The target is the bacterial glycine cleavage system H protein: MDPAQLKYSASHEWVAVEGETATLGISAFAVKQLTDLVYIELPAVGTQIKTGEPFGEVESVKAVSDLYAPVDGEVLEVNESLQDNLGVLSDDSFGEGWMLKIKLQDPSQVDSLMGQEAYKQHCATG

The starting antibody Fv has heavy (H:) and light (L:) chains, each numbered sequentially: VH: QVQLVQSGAEVKKPGASVKVSCKASGYSFDDVSMNWMRQAPGQGLEWMGWIKDGGGYLTYADKFQGRVTFTLDTSISTAYMELSRLRSDDTAVYYCARLRPYNLDRALHYWGQGTLVTVSS VL: DVVMTQSPLSLPVTLGQPASISCRSSQSLAQGPLSTRLHWYLQKPGQSPQLLIYLISNRSSGVPDRFSGSGSGTDFTLKISRVEAEDVGVYYCMQYRLGRYTFGQGTKLEIK

Computed backbone of the complex, before any changes:
Amino acid sequence: MDPAQLKYSASHEWVAVEGETATLGISAFAVKQLTDLVYIELPAVGTQIKTGEPFGEVESVKAVSDLYAPVDGEVLEVNESLQDNLGVLSDDSFGEGWMLKIKLQDPSQVDSLMGQEAYKQHCATG
Amino acid sequence: QVQLVQSGAEVKKPGASVKVSCKASGYSFDDVSMNWMRQAPGQGLEWMGWIKDGGGYLTYADKFQGRVTFTLDTSISTAYMELSRLRSDDTAVYYCARLRPYNLDRALHYWGQGTLVTVSS
Amino acid sequence: DVVMTQSPLSLPVTLGQPASISCRSSQSLAQGPLSTRLHWYLQKPGQSPQLLIYLISNRSSGVPDRFSGSGSGTDFTLKISRVEAEDVGVYYCMQYRLGRYTFGQGTKLEIK
């Protein structure tokens, strides 16, 4: 996926919109900040996720971080291969590192997320 | 050393709202969440949800969704829990609690003293 | 939704005798190597709850070594090797998963 076409949350989740569905993941910047990932937990298909609430978690040797929902939706698909190959989160953060595919509850929620340039500025200020 | 000091007991009528405060001292809000629980007389502990610094990250337990609102005022290190449309079965002691900084356990290491809210006609 | 079920709900114990409290989850709590988040709290009469055991088996600061926790998967146990008078209160297990906490119903420990 092209990072310039994605939307981003302040907590570093990215959103790729396709009609009334979206793909979610975390940015390369977030993965770099976490360092050595050892575990990921993602919700089951059919789970309702809500903006600002955790939908999953990642664990590194240093910390556990919640994954926050950037928009409301229902989980359609989960990338079940991630637990067996966490390296793709750093190697292909915006492609094979995808986490969820969701049905958007309200597609207009995406309009309040950051574009790539605003997100780069967000990362630069910390 | 972290201390959590809650606002005093309140008596409310059914249909009213209550706002309980929880003031933290000894550490910054920036890296931790504030959890809210309640305990009705003679009953067990019930988790209501949590809010994290920045105000954009929170979870409400399903039972309270639509009636409870959590807020933070980081300028005075104070968290608030507001419960609306009170019923008599909302009579309980309300607790705030939080994690230790920089830990992996998600355990509630620090608890406020509790705030009794009584809802009666 | 993870449901936590404690047994017994009432536990009368003779001073100096052992006590055991069971906590069972409706789903496995087994997670990554750092993150099986099952905790125990004690609420003494008239007090706020206090953390007793975290991550199944780690005693919180100041907790005597007569308290121990064990378990895996869905079954967890809190043990007191020799009950003392200050152990009276209600014991709760608690889990965390995916942003949500659930308490067990509580076990009231009393001296008989």
């Amino acid at each position: 996926m092209d990072p310039a076409q994605l939307k981003y949350s302040a907590s570093h989740e990215w959103v790729a919109v396709e009609g009334e569905t979206a793909t979610l993941g975390i940015s390369a910047f977030a993965v770099k900040q976490l360092t050595d990932l050892v575990y990921i937990e993602l919700p089951a298909v059919g789970t309702q996720i809500k903006t600002g609430e955790p939908f999953g978690e990642v664990e590194s040797v240093k910390a556990v971080s919640d994954l926050y929902a950037p928009v409301d939706g229902e989980v359609l698909e989960v990338n079940e291969s991630l637990q067996d190959n966490l390296g793709v989160l750093s190697d292909d953060s915006f492609g094979e590192g995808w986490m969820l595919k969701i049905k958007l509850q309200d597609p207009s929620q995406v309009d309040s997320l950051m574009g790539q340039e605003a997100y780069k500025q967000h990362c630069a200020t910390g | 050393q972290v201390q959590l000091v809650q606002s005093g007991a309140e008596v409310k009528k059914p249909g009213a709202s209550v706002k309980v405060s929880c003031k933290a001292s000894g550490y910054s809000f920036d890296d931790v969440s504030m959890n809210w629980m309640r305990q009705a007389p003679g009953q067990g502990l019930e988790w209501m949800g949590w809010i994290k610094d920045g105000g954009g990250y929170l979870t409400y337990a399903d039972k309270f969704q639509g009636r409870v609102t959590f807020t933070l005022d980081t300028s005075i290190s104070t968290a608030y829990m507001e419960l609306s449309r009170l019923r008599s079965d909302d009579t309980a002691v309300y607790y705030c609690a939080r994690l230790r900084p920089y830990n992996l356990d998600r355990a509630l290491h620090y608890w406020g003293q509790g705030t009794l809210v009584t809802v009666s006609s | 939704d993870v449901v936590m079920t404690q047994s017994p709900l009432s536990l009368p114990v003779t001073l100096g005798q052992p006590a055991s409290i069971s906590c069972r989850s409706s789903q496995s709590l087994a997670q990554g190597p750092l993150s099986t988040r099952l905790h125990w709290y004690l609420q003494k009469p008239g007090q706020s709850p206090q953390l007793l055991i975290y991550l199944i088996s780690n005693r919180s600061s100041g907790v005597p070594d007569r308290f121990s926790g064990s378990g895996s998967g869905t079954d967890f146990t809190l043990k007191i090797s020799r009950v003392e008078a200050e152990d009276v209160g209600v014991y709760y297990c608690m889990q965390y998963r995916l942003g949500r906490y659930t308490f067990g119903q509580g076990t009231k420990l009393e001296i008989k």

Every structure and binding effect described here is predicted by computation, not measured.

## Variant 1: H:R106E/L:Q31F

With H:R106E/L:Q31F, binding is likely looser than in the parent, the best design so far. H:R106 in CDR-H3 forms a salt bridge with target D66, and glutamate puts a like charge there instead. L:F31 keeps the glutamine's packing against target Y39 and adds a backbone hydrogen bond to it. Repulsion plausibly explains the loss, even though L:R37 now pairs with D66, but neither mutation is tested alone. The starting design remains the parent.

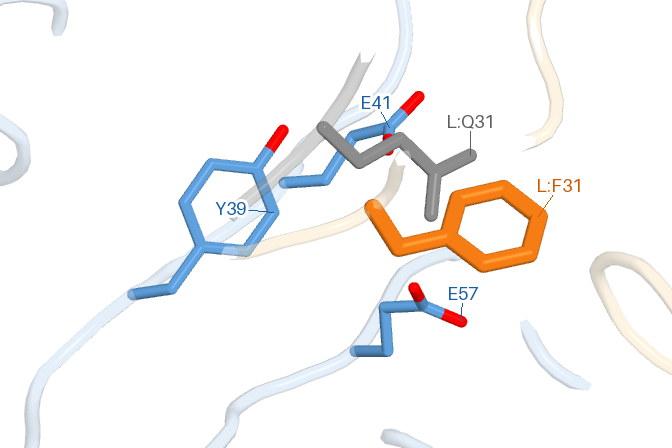
L:Q31F beside target Y39, E41 and E57, with the old side chain gray, the new one orange and the target residues blue. Dashes in these pictures mark polar contacts in a single prediction; the description keeps to bonds found in a majority of the models.

## Variant 2: H:T59R/L:Q31K

In this binder, H:T59R/L:Q31K is predicted to reduce binding. In the parent, H:T59 in CDR-H2 rests against target E53, and L:Q31 in CDR-L1 against target Y39. Positive charges might seem suited to this acidic surface, but the variant cannot be placed reliably, so no contacts explain the loss. Both mutations are dropped.

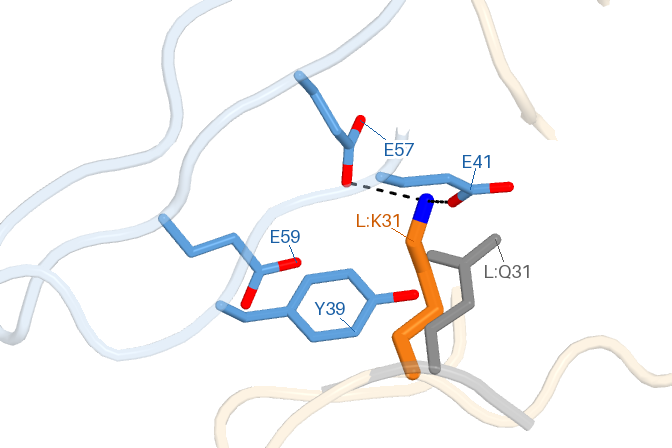
L:Q31K beside target Y39, E41, E57 and E59.

## Variant 3: H:Y57L/L:R37K

The H:Y57L/L:R37K variant is likely to bind far less avidly than the parent. H:Y57 hydrogen-bonds to target S11 and lies against S11, G52 and Y68, while L:R37 pairs with target E57 and touches V64. Leucine lacks the ring and hydroxyl, and lysine keeps the charge without arginine's broad guanidinium group. Either change could matter, but the new geometry is uncertain. The parent stays.

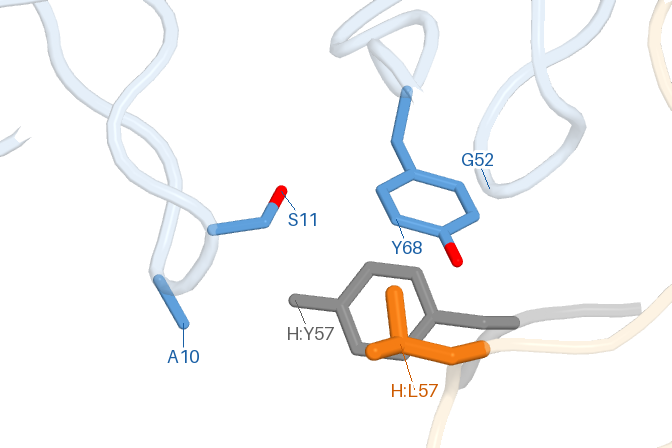
H:Y57L among target A10, S11, G52 and Y68.

## Variant 4: L:Q31T/L:R37Y

Variant L:Q31T/L:R37Y is modelled as a severely compromised binder and is discarded. Threonine shortens the side chain facing target Y39, and tyrosine cannot reproduce the salt bridge from L:R37 to target E57. No dependable complex emerges. A second large loss on replacing L:R37 suggests that this arginine matters, although another mutation accompanies it each time.

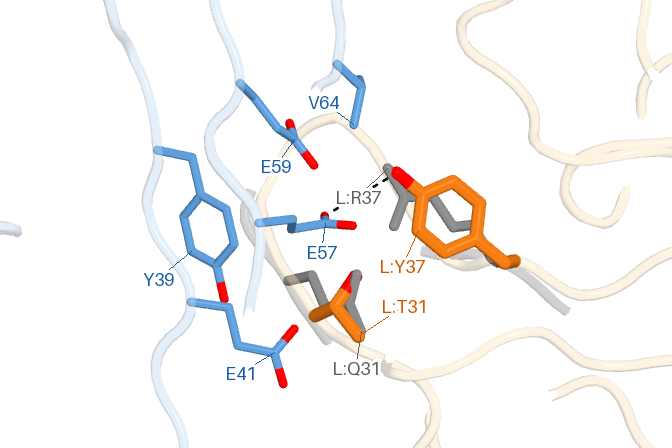
L:Q31T/L:R37Y with target Y39, E41, E57, E59 and V64.

## Variant 5: L:G32Y/L:L98H

L:G32Y/L:L98H is expected to weaken binding greatly. L:G32 only grazes target Y39 and E59, whereas L:L98 in CDR-L3 sits against target E41 and G56. A polar histidine may fit poorly where leucine packs, or the rigid tyrosine ring may be awkward in CDR-L1. Without a trustworthy structure the cause stays open, and neither mutation is kept.

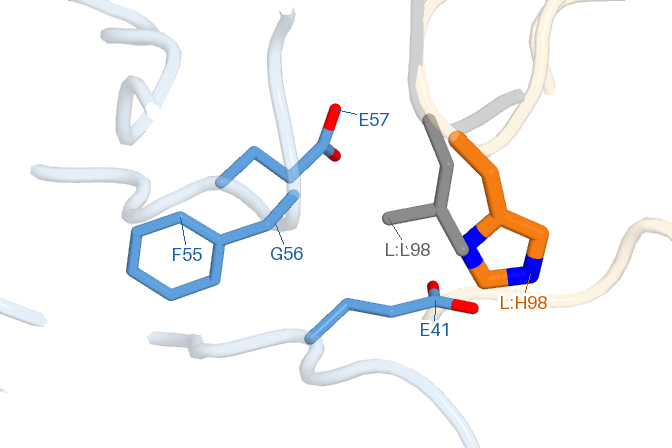
L:L98H, laid onto the parent's pose, with target E41, F55, G56 and E57.

## Variant 6: L:Y96K

The predicted effect of L:Y96K on binding is strongly negative. The parent's tyrosine, in CDR-L3, hydrogen-bonds to target D66. Lysine could in principle pair with that aspartate, yet the variant has no well-defined binding mode. The trouble may be the lysine itself, which is costly to shield from water, more than the missing hydrogen bond. Tyrosine is retained.

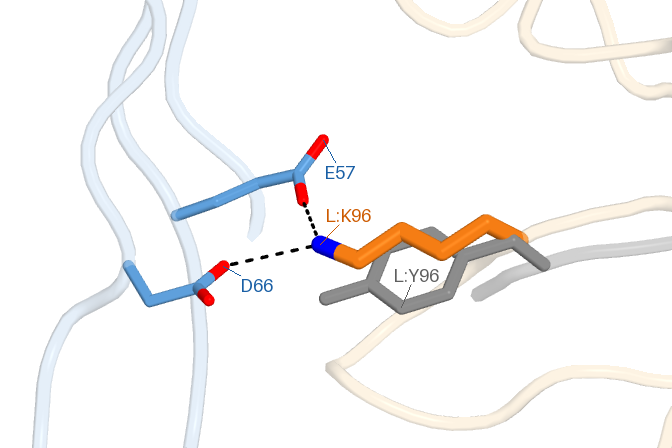
L:Y96K near target E57 and D66.

## Variant 7: L:G32A/L:G99N

With L:G32A/L:G99N, binding is likely much looser than in the parent. Both glycines make only glancing contact, L:G32 with target Y39 and E59, and L:G99 with target P54. Such contacts do not explain so large a loss, and the variant's placement is unresolved. CDR-L3 may need glycine's small size or backbone freedom at L:99. The pair is rejected.

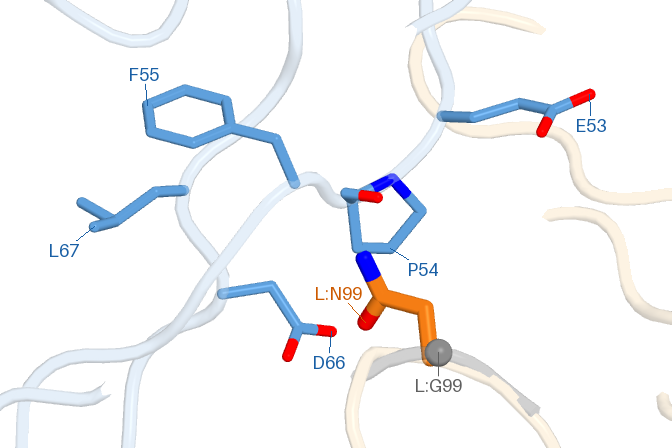
L:G99N, laid onto the parent's pose, with target E53, P54, F55, D66 and L67.

## Variant 8: H:T59H/H:R106Y

In this binder, H:T59H/H:R106Y leaves predicted binding essentially unaltered. H:H59 leans on target E53 as threonine does. H:Y106 gives up the salt bridge to target D66 but packs against that residue and hydrogen-bonds to its backbone. Elsewhere, L:P33 gains contact with target Y39, and H:L58 loses its backbone bond to target G52. These exchanges appear to balance, and the parent is kept.

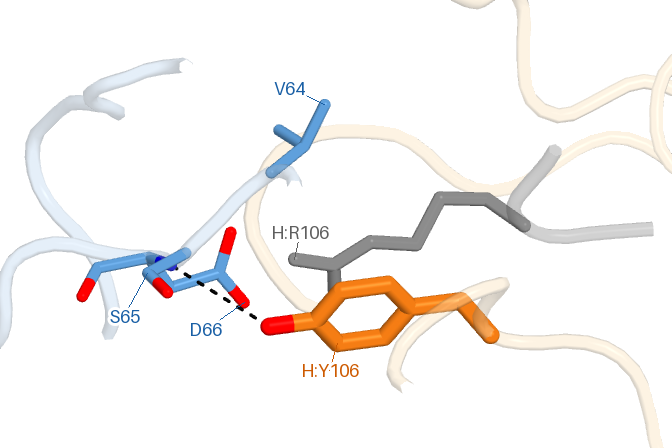
H:R106Y beside target V64, S65 and D66.

## Variant 9: H:S33R

The H:S33R variant is likely to bind far more avidly than the parent. Serine at this CDR-H1 position makes no lasting contact, whereas the longer arginine forms a salt bridge with target D66. That pairing apparently outweighs the loss of H:W50 packing on target Y68 and of the hydrogen bonds from H:Y57 to the target S11 backbone and from L:Y96 to D66. The gain belongs to this single mutation, and the variant becomes the parent.

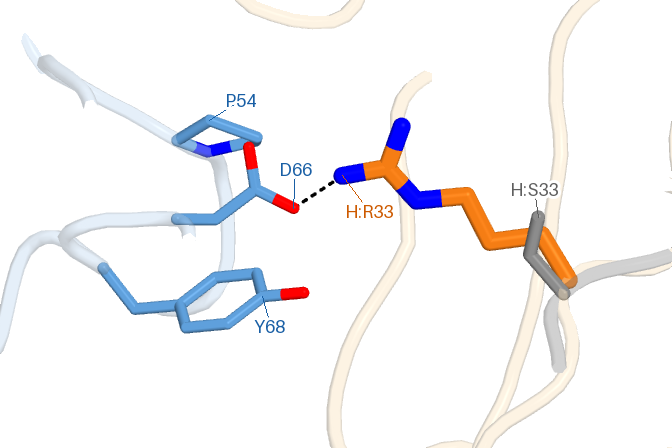
H:S33R with target P54, D66 and Y68.

## Variant 10: H:R33F/H:K52Y

Variant H:R33F/H:K52Y behaves in the prediction as a badly compromised binder. Phenylalanine cannot keep the new salt bridge to target D66, and tyrosine replaces a CDR-H2 lysine that merely brushes target Y68. Losing the bridge is the simplest explanation, though the complex is too uncertain to exclude crowding by either ring. Neither mutation is carried forward.

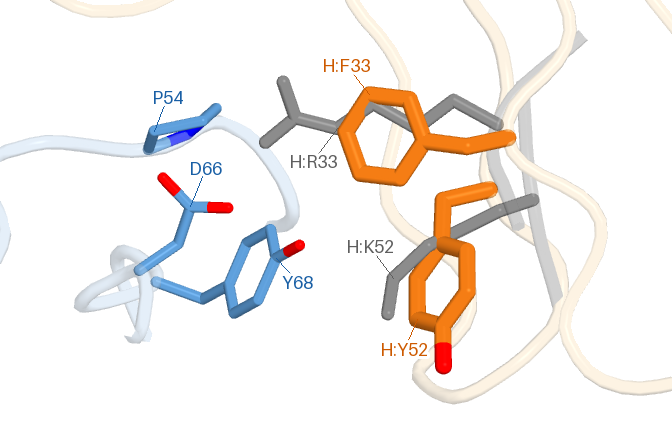
H:R33F/H:K52Y, laid onto the parent's pose, with target P54, D66 and Y68.

## Variant 11: H:L58Q/L:L98I

H:L58Q/L:L98I is predicted to improve binding. H:Q58 preserves the leucine's hydrogen bond to target G52, which runs between backbones. L:I98 still contacts target E41 and G56 and now also reaches P54 and F55. The β-branched isoleucine probably fits this patch more closely, although a contribution from glutamine cannot be excluded. Both mutations join the parent.

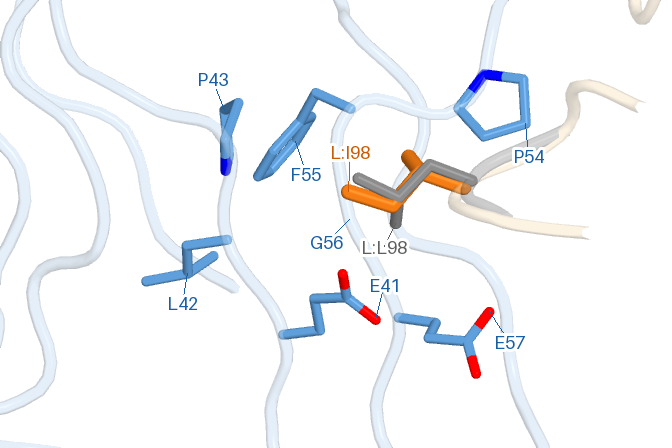
L:L98I with target E41, P54, F55, G56 and their neighbours.

## Variant 12: H:Y102E/L:G32R

The computed effect of H:Y102E/L:G32R on binding is positive. Where glycine scarcely meets target Y39, L:R32 lies along Y39 and E57 and forms salt bridges with E57 and E59. A long, flexible side chain with a positive tip suits these acidic strands. Neither tyrosine nor glutamate at H:102 in CDR-H3 holds a target contact, so the arginine is the likelier contributor, though it is not tested alone. Both mutations are carried forward.

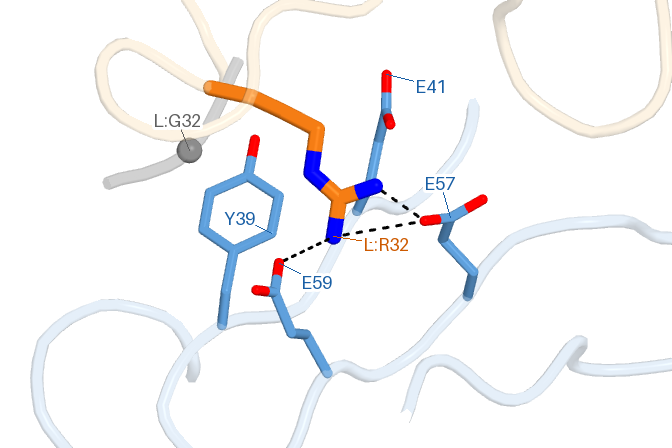
L:G32R with target Y39, E41, E57 and E59.

## Variant 13: H:R33Y

With H:R33Y, binding is likely looser than in the parent. Tyrosine hydrogen-bonds to target D66 and Y68, and L:Y96 regains its bond to D66, but the salt bridge from H:33 is gone. Neutral hydrogen bonds seem an incomplete substitute for charge at this position, and arginine stays.

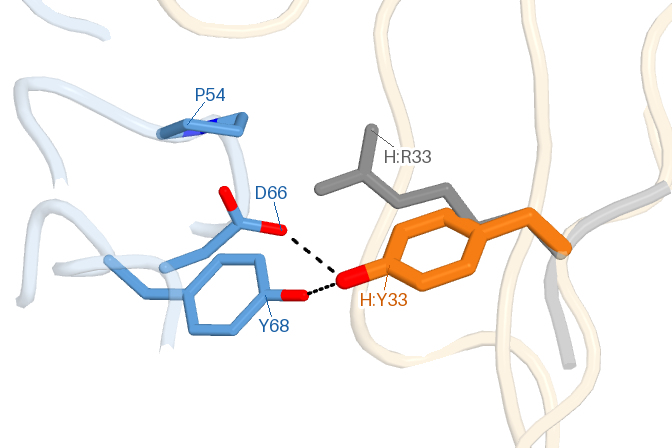
H:R33Y with target P54, D66 and Y68.

## Variant 14: H:D105S/L:Y96V

Variant H:D105S/L:Y96V is modelled as roughly equivalent to the parent. H:105 has no persistent target contact in either form. L:Y96 by now only skims target E57 and D66, so little seems lost when valine makes no contact. H:N103 and H:R106 gain hydrogen bonds to the target V64 backbone, and L:R37 pairs with target E59, while L:R100 loses its bridge to target E53. The mutations are not adopted.

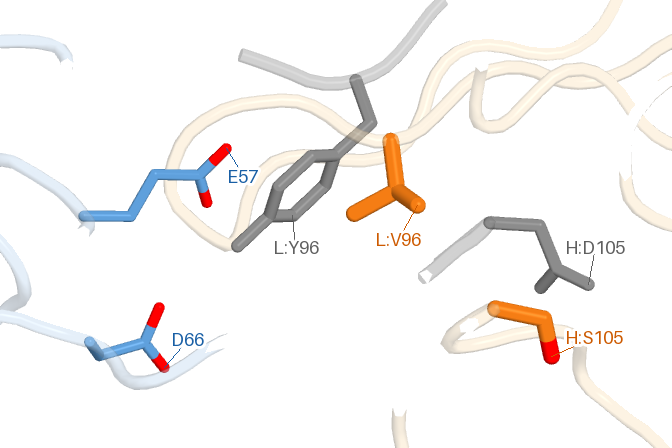
H:D105S/L:Y96V with target E57 and D66.

## Variant 15: H:L104D

H:L104D has no appreciable effect on predicted binding. Leucine in CDR-H3 rests on target A63 and V64. Aspartate keeps only the V64 contact but adds a hydrogen bond to its backbone, while L:R32 loses its packing against target E57. The polar bond may offset the reduced packing, and the parent is unchanged.

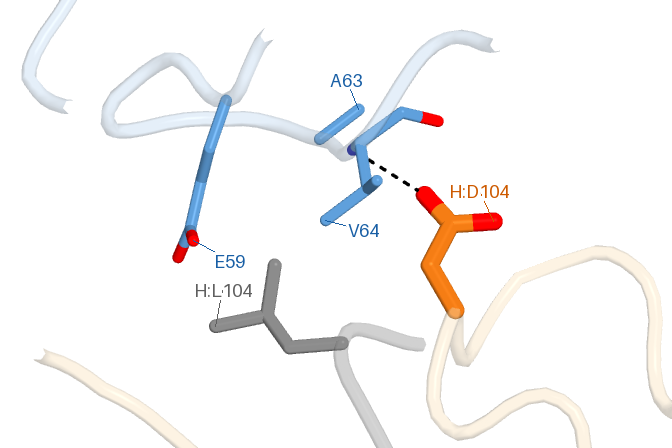
L-to-D substitution H:L104D beside target E59, A63 and V64.

## The final design and the target's preferences

The best design carries H:S33R/H:L58Q/H:Y102E/L:G32R/L:L98I. Its interface is modelled with confidence, and it is predicted to bind far better than the starting Fv.

Its sequence is: VH: QVQLVQSGAEVKKPGASVKVSCKASGYSFDDVRMNWMRQAPGQGLEWMGWIKDGGGYQTYADKFQGRVTFTLDTSISTAYMELSRLRSDDTAVYYCARLRPENLDRALHYWGQGTLVTVSS VL: DVVMTQSPLSLPVTLGQPASISCRSSQSLAQRPLSTRLHWYLQKPGQSPQLLIYLISNRSSGVPDRFSGSGSGTDFTLKISRVEAEDVGVYYCMQYRIGRYTFGQGTKLEIK

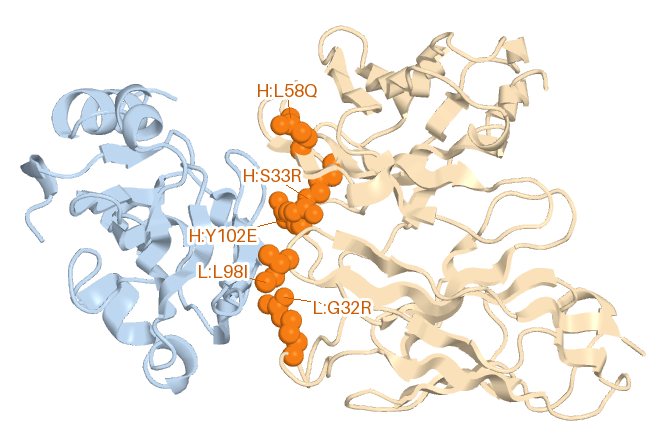
The final complex, with the target pale blue, the binder pale orange and the side chains that differ from the start as orange spheres.

The predictions favor well-placed arginines against the target's acidic residues. The clearest case is H:R33 at target D66, where tyrosine falls short. H:R106 also pairs with D66, while L:R32 engages target E57 and E59, and L:R37 engages E57. L:R97 and L:R100 bridge to target E41 and E53, respectively, though neither is tested by mutation.

Around these charges, the predictions favor close packing: isoleucine at L:98 against target E41 and P54 to G56, and tyrosine at H:57 against target G52 and Y68. Both preferences rest on paired mutations. H:104 accepts leucine or aspartate, and tyrosine can serve at H:106 alongside H:T59H.

Positive charge is not favored everywhere, since L:Y96K and H:T59R/L:Q31K both lower predicted binding. The predictions also argue against removing H:R33 and, less directly, against an acid at H:106 facing target D66, histidine at L:98, and replacing L:R37 or L:G99.